Substitutions in a nanobody directed at a DUF433 domain-containing protein

The target, a DUF433 domain-containing protein from Pseudomonadota: MMSSAIRVQPVPFGVVPCFAGTQVPVKSMFDYLEAGETLDEYLEQYPSVTHTLAIKVLEDSRKSLLTN

The starting binder, a 126-residue nanobody (VHH): DVQLVESGGGLVQAGGSLRVSCAASGRTRILKTTGWFRQAPGKEREFVAAIDLDDGSTYYADSVKGRFTISRDSAKNTVYLQMNSLKPEDTAVYYCAADLIPAAYGGPNQDLYPYWGQGTQVTVSS

This is the structural model for those sequences.
Amino acid sequence: MMSSAIRVQPVPFGVVPCFAGTQVPVKSMFDYLEAGETLDEYLEQYPSVTHTLAIKVLEDSRKSLLTN
Amino acid sequence: DVQLVESGGGLVQAGGSLRVSCAASGRTRILKTTGWFRQAPGKEREFVAAIDLDDGSTYYADSVKGRFTISRDSAKNTVYLQMNSLKPEDTAVYYCAADLIPAAYGGPNQDLYPYWGQGTQVTVSS
């Protein structure tokens, strides 16, 4: 189930889910957080990804886990 | 945070070879891709090569395929660009860059790289 904050985008070697309005794959945020780093530091490195988009992706991921 | 330092640039005759290096320091564990870009006088910066630091896969611009090889030494946090069969049109400042995105997804896209070195000059004489 795809969040409204996500758009599938063409990339050099396929199509991947990106933050809406950007070419930044959502996977990079999850990888960064899973490495034990903070969301605020991630967003400083990718300014096109707004705090609102990042939180929406996180919320929609949580909702996807809980709707079954 | 993350610092990138290029080295190994210089003057070389056409047909020659040169290896440039990119040493990463700081919070290097967050990095997913190291890429090489270059900018010739009067031209826009262009993609040269990228390597995925997780799986080792490599990606090249068509203009350098078969002549350039990107590689890494993960024990030294260093990525190399071996440039063979150099041509005068390879003359440029070569920039090392690193990002948090797998190389297959964003490797050629310079706008996705948050970290950049200061560049090293490569000059190929005819």

The site comprises the target's strand residues V11 and V16, loop residues P12, F13, Q23, V24, P25, E37 and Y46, and helical residues including D31, Y32, A35, Y42 and Q45. The binder's CDR1 faces the acidic part, CDR2 touches F13, and CDR3 covers most of the remainder. Numbering is sequential along each chain and follows no antibody scheme. All structures and binding effects are computed, not measured. Each variant is compared with its parent, the best design up to that point.

The first variant, L100W/Y105F, alters CDR3, where L100 lies against the target's Y32, Y42, Q45 and Y46, and Y105 covers V11, V16 and P25. It is predicted to be a weaker binder than the parent and cannot be placed reliably on the target. Tryptophan may be too bulky for the space among the tyrosines, although its effect is inseparable from that of Y105F.

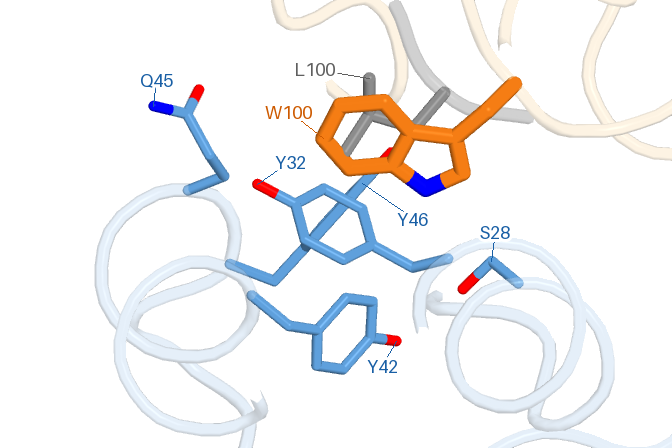
L100W beside target S28, Y32, Y42, Q45 and Y46, with the old side chain gray, the new one orange and the target's residues blue. Dashes in these pictures mark polar contacts in a single prediction; the text counts only contacts that most of the models share.

In I30T/A104P, the CDR1 isoleucine being replaced touches the target's Y32 and E37, while the CDR3 alanine rests on F13 and shares a backbone hydrogen bond with it. Binding rises, per model, and this variant becomes the parent. Both new residues keep those contacts, so the contacts alone do not explain the gain. Proline may stiffen the loop in its bound shape, and threonine may be a better neighbor for charged E37.

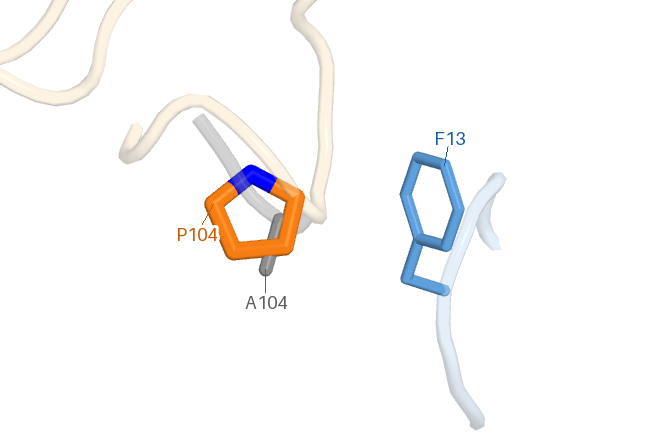
A104P next to target F13.

Y59H/N109F replaces a CDR2 tyrosine lying against the target's F13 and a CDR3 asparagine hydrogen-bonded to Q23. With this pair, the binder is expected to bind less tightly, and its position is uncertain. Phenylalanine cannot reproduce the asparagine's hydrogen bond, and histidine offers F13 a smaller, more polar ring; either could contribute.

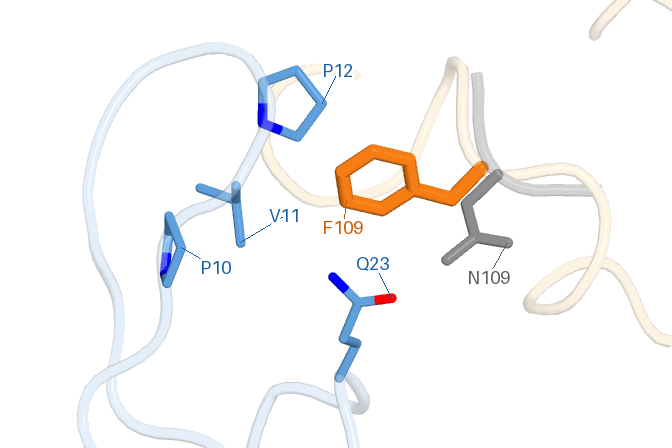
N109F with target P10, V11, P12 and Q23.

L100I/Y115L changes two CDR3 residues. In the current parent, L100 contacts the target's Y32 and Y46 and hydrogen-bonds to Y46 through its backbone, while Y115 both touches and hydrogen-bonds to Q45. Bearing these substitutions, the binder is predicted to bind much less strongly, with no dependable bound structure. Isoleucine branches closer to the backbone than leucine and may fit poorly, and leucine at 115 has no polar group for Q45.

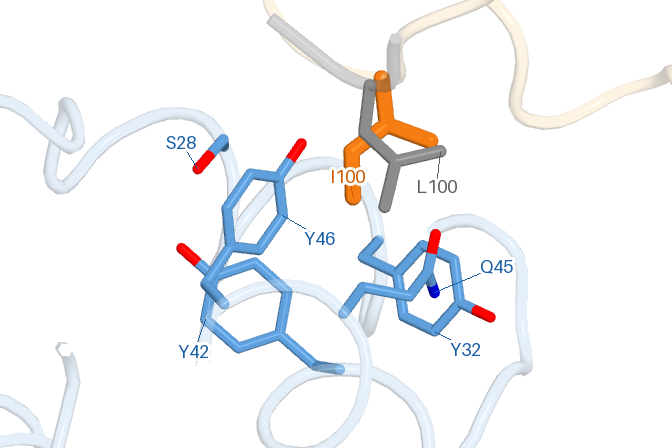
L100I among target S28, Y32, Y42, Q45 and Y46.

T30I/L100I restores the original isoleucine where T30 meets the target's Y32 and E37, and again replaces the leucine at Y32 and Y46. This variant is a far weaker binder in the prediction, and its placement is unresolved. Since I30 was compatible with a well-defined starting complex, suspicion falls mainly on L100I, though it is not tested alone.

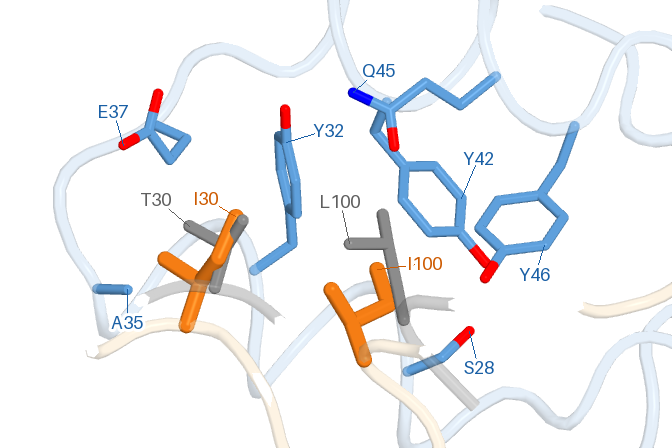
L100I and T30I with target S28, Y32, A35, E37, Y42, Q45 and Y46.

T30N/L112M replaces the same threonine at Y32 and E37, together with a CDR3 leucine that only grazes the target's Q23, V24 and Y46. Modelled binding drops sharply, and no trustworthy arrangement emerges. Asparagine lacks the branched shape shared by threonine and isoleucine, and methionine is more flexible than leucine, but the modest contacts involved hardly account for so large a loss.

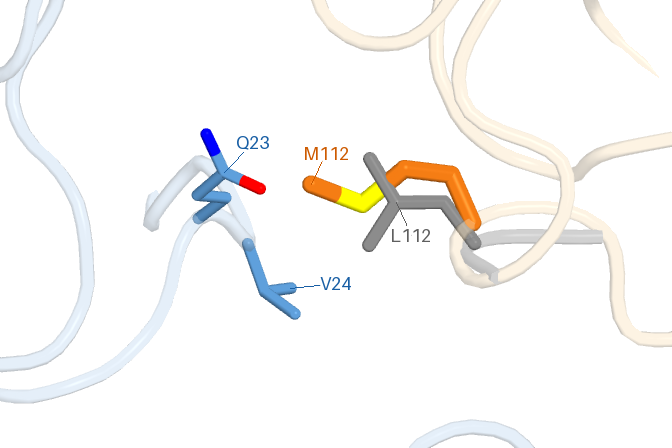
L112M near target Q23 and V24, with the variant laid onto the parent's pose.

I101L/Y105L puts leucine at two CDR3 positions, where I101 sits against the target's P25 and Y46 and Y105 spans V11, V16 and P25. The binder is expected to bind far less tightly and is not docked with any certainty. Both positions remain hydrophobic, so hydrophobicity alone appears insufficient; the shape of isoleucine at 101 may matter.

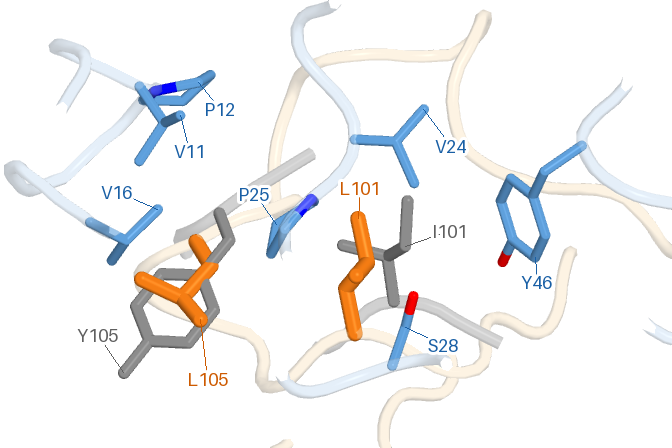
Y105L and I101L with target V11, P12, V16, V24, P25, S28 and Y46.

L100S/I101G shortens the adjacent CDR3 side chains that together cover the target's Y32, Y46 and P25. So substituted, the binder is computed to bind much less strongly, without a settled position. Serine and glycine remove most of the nonpolar surface here, which probably leaves the target's rings uncovered and the loop more mobile.

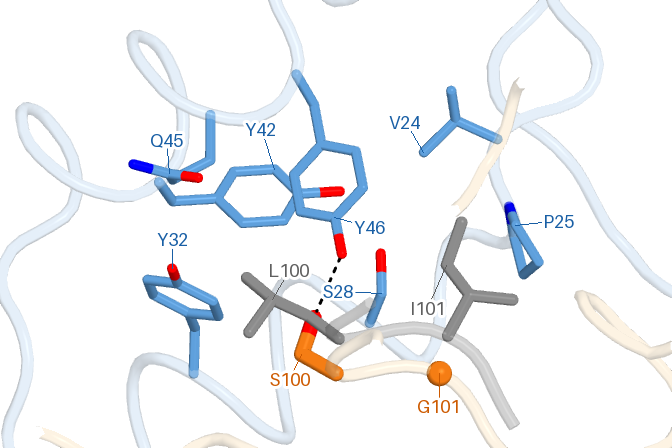
L100S and I101G facing target V24, P25, S28, Y32, Y42, Q45 and Y46.

R27N/K32H replaces two basic CDR1 residues: R27 forms salt bridges with the target's E37 and E41, and K32 touches D31 and forms another with it. The variant is predicted to be a much weaker binder, and the complex is poorly defined. Two positive charges are largely removed from an acidic surface at once, but this result does not show whether both matter.

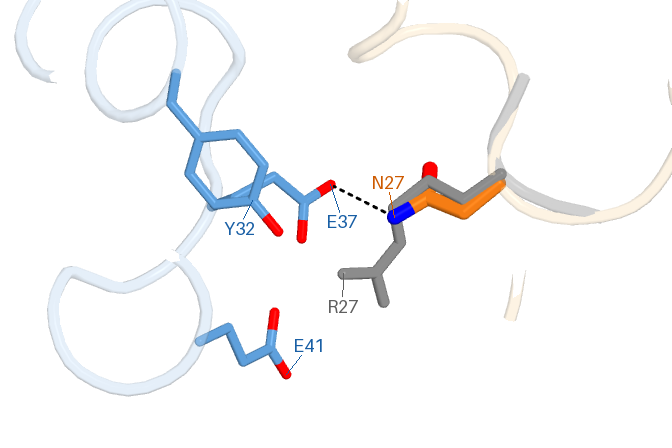
R27N near target Y32, E37 and E41.

R27K/L100V exchanges the arginine paired with the target's E37 and E41 and the leucine set against Y32 and Y46. Binding falls, according to the model. K27 retains both salt bridges, and V100 still touches both tyrosines but loses the backbone hydrogen bond to Y46. Elsewhere, the binder's K32 no longer lies against D31, nor Y105 against V11. The shorter valine may seat CDR3 differently, consistent with the other losses involving position 100.

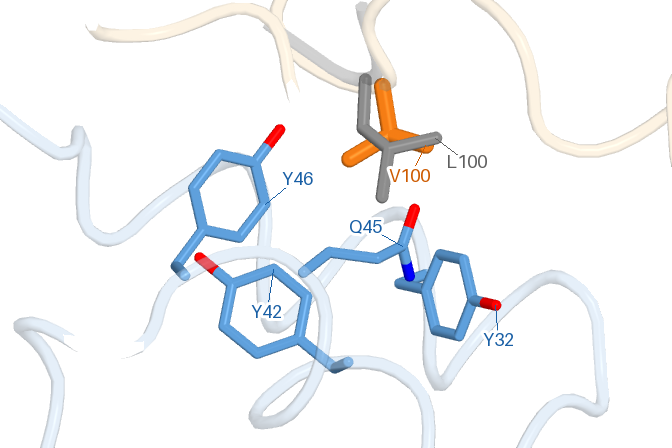
L100V with target Y32, Y42, Q45 and Y46.

Y59F/I101L removes the hydroxyl from the tyrosine touching the target's F13 and replaces the isoleucine at P25 and Y46 with its isomer. With these substitutions, much looser binding is expected, and the binding mode is undetermined. Both changes are conservative, but I101L now features in two large losses, which suggests that this spot selects for side-chain shape.

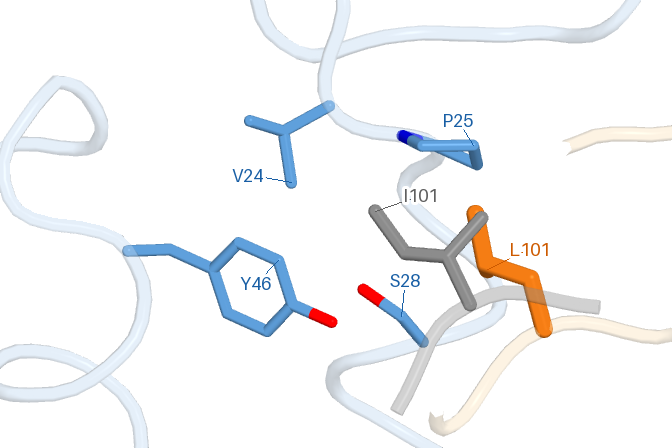
I101L beside target V24, P25, S28 and Y46.

R27T/G106V replaces the arginine at the target's E37 and E41 and a CDR3 glycine in marginal contact with P12. Carrying this pair, the binder is predicted to bind far less strongly and finds no convincing orientation. Threonine may be too short to reach E37, while valine could crowd the loop or disfavor a backbone conformation open to glycine.

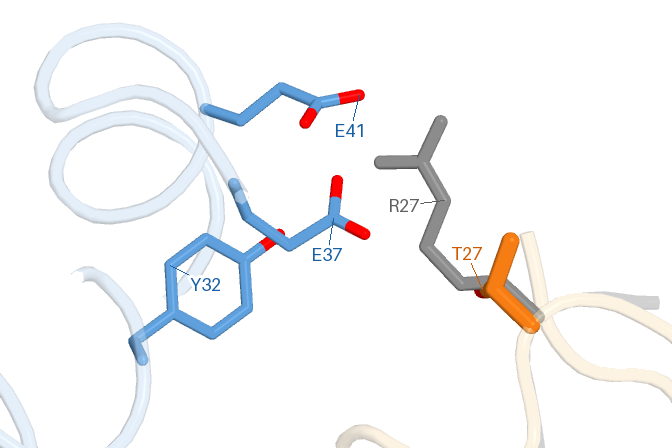
R27T with target Y32, E37 and E41.

Y59G/P114Q removes the ring that meets the target's F13 and the CDR3 proline resting on Q45. This variant is a far weaker binder by prediction, and its contacts cannot be assigned reliably. Glycine leaves no side chain for F13, and both substitutions loosen the backbone, which plausibly raises the cost of adopting the bound shape.

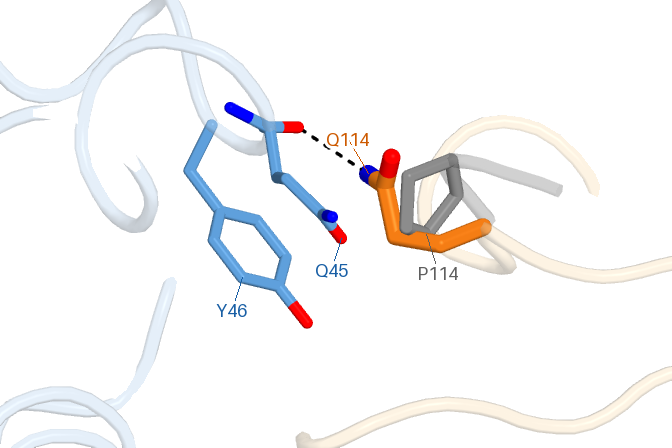
P114Q next to target Q45 and Y46.

P104V/L112F alters the proline that meets the target's F13 through both side chain and backbone, and the leucine at the fringe of Q23, V24 and Y46. Computed binding drops steeply, leaving the geometry of the complex in doubt. Valine gives up proline's constraint and is bulkier than the original alanine, and phenylalanine may be too large for position 112.

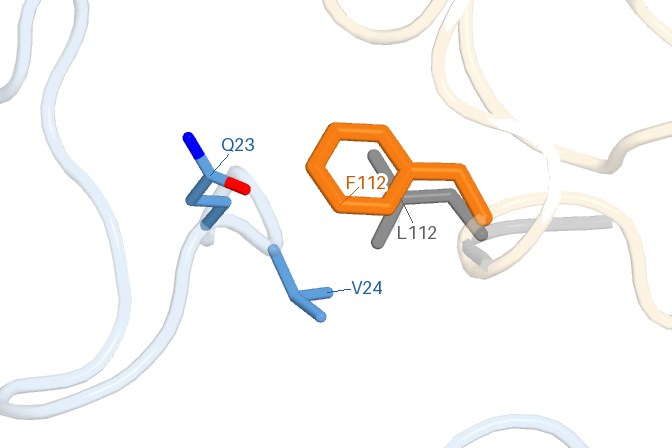
L112F near target Q23 and V24, with the variant superposed on the parent's pose.

R27N/Y115H replaces the arginine bridging to the target's E37 and E41 and the tyrosine hydrogen-bonded to Q45. With this pair, the binder is expected to bind more tightly, and it becomes the parent. N27 makes a hydrogen bond to E37 in place of the salt bridges, and H115 preserves both the hydrogen bond and the close contact with Q45. A charge at 27 thus appears dispensable. That points to K32H in the earlier R27N/K32H loss, unless Y115H is compensating here.

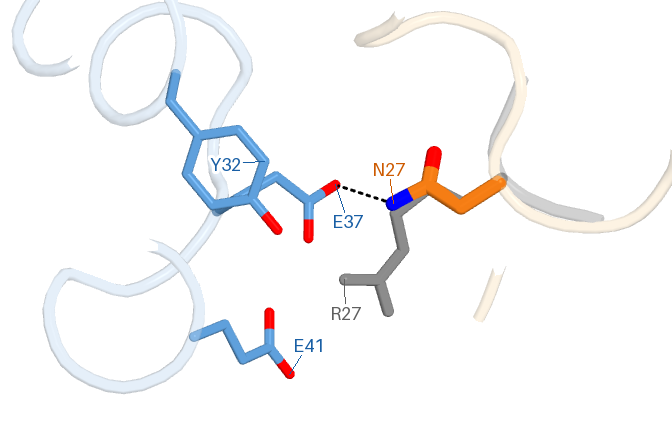
R27N alongside target Y32, E37 and E41.

K32T/D99L changes the lysine that, in this parent, lies against the target's D31 without a salt bridge, and a CDR3 aspartate hydrogen-bonded to Y46. Bearing these substitutions, the binder is modelled as binding much less strongly, with no credible placement. Threonine lacks lysine's reach and charge beside D31, echoing the loss with histidine, and leucine may be too bulky at 99.

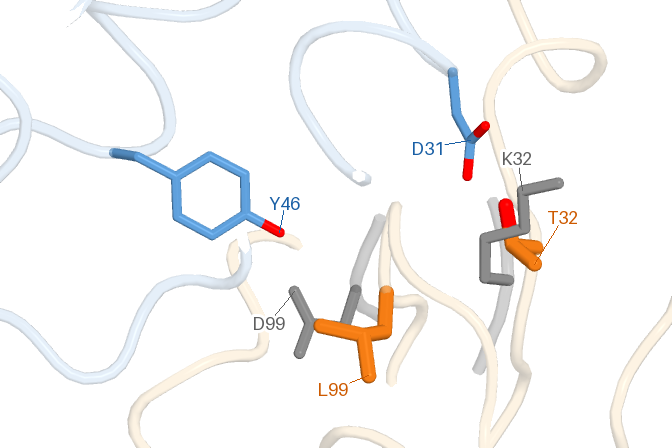
D99L and K32T with target D31 and Y46.

D99A/Y105E replaces the aspartate bonded to the target's Y46 and the tyrosine covering V11, V16 and P25. The variant is predicted to be a stronger binder than the parent and is carried forward. A99 makes only slight contact with Y46, and E105 rests on V16 alone. However, the binder's L112 now lies against V24 and gains a backbone hydrogen bond to Y46. Removing the aspartate may let CDR3 settle closer around Y46, although neither substitution can be credited separately.

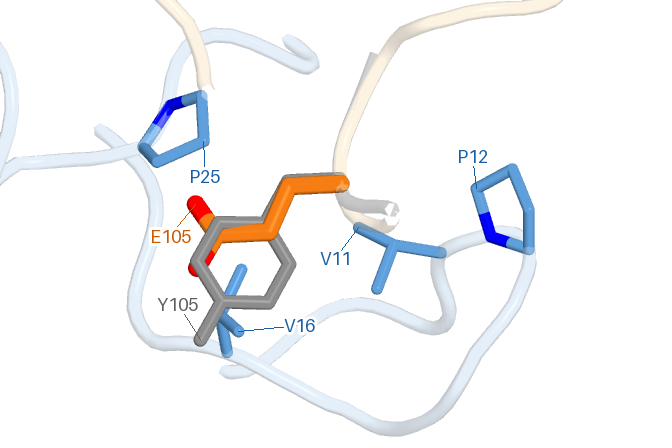
Y105E with target V11, P12, V16 and P25.

The best design overall combines I30T/A104P, R27N/Y115H and D99A/Y105E. It is predicted to bind far better than the starting nanobody, through a confidently modelled interface.

Its sequence is: DVQLVESGGGLVQAGGSLRVSCAASGNTRTLKTTGWFRQAPGKEREFVAAIDLDDGSTYYADSVKGRFTISRDSAKNTVYLQMNSLKPEDTAVYYCAAALIPAPEGGPNQDLYPHWGQGTQVTVSS

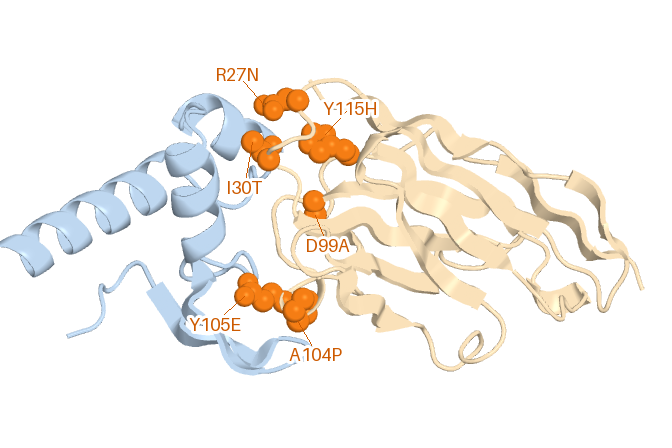
The final complex, with the target pale blue, the binder pale orange and the side chains that differ from the start as orange spheres.

Because every variant carries two substitutions, preferences at single positions remain inferences. The predictions favor a closely fitted aliphatic center: leucine at binder position 100 against the target's Y32, Y42, Q45 and Y46, and isoleucine at 101 against P25 and Y46. Every variant altering either fares worse, even when the replacement is an isomer. Around this center, they favor Y59 and P104 on the target's F13, P108 on P12, L112 on V24 and P114 on Q45 and Y46, with backbone hydrogen bonds to F13 and Y46.

At the polar edges, the favored binder offers hydrogen-bonding side chains at 27, 109 and 115 for the target's E37, Q23 and Q45, and threonine at 30 beside Y32 and E37. It keeps lysine at 32 near D31, and the untested R29 paired with E37. Neither a positive charge at 27 nor an aromatic ring at 105 appears necessary, and alanine suits 99 alongside E105. The predictions argue against reshaping 100 or 101, shortening K32, removing the hydrogen-bonding groups at 109 or 115, and adding bulk at 99, 106 or 112.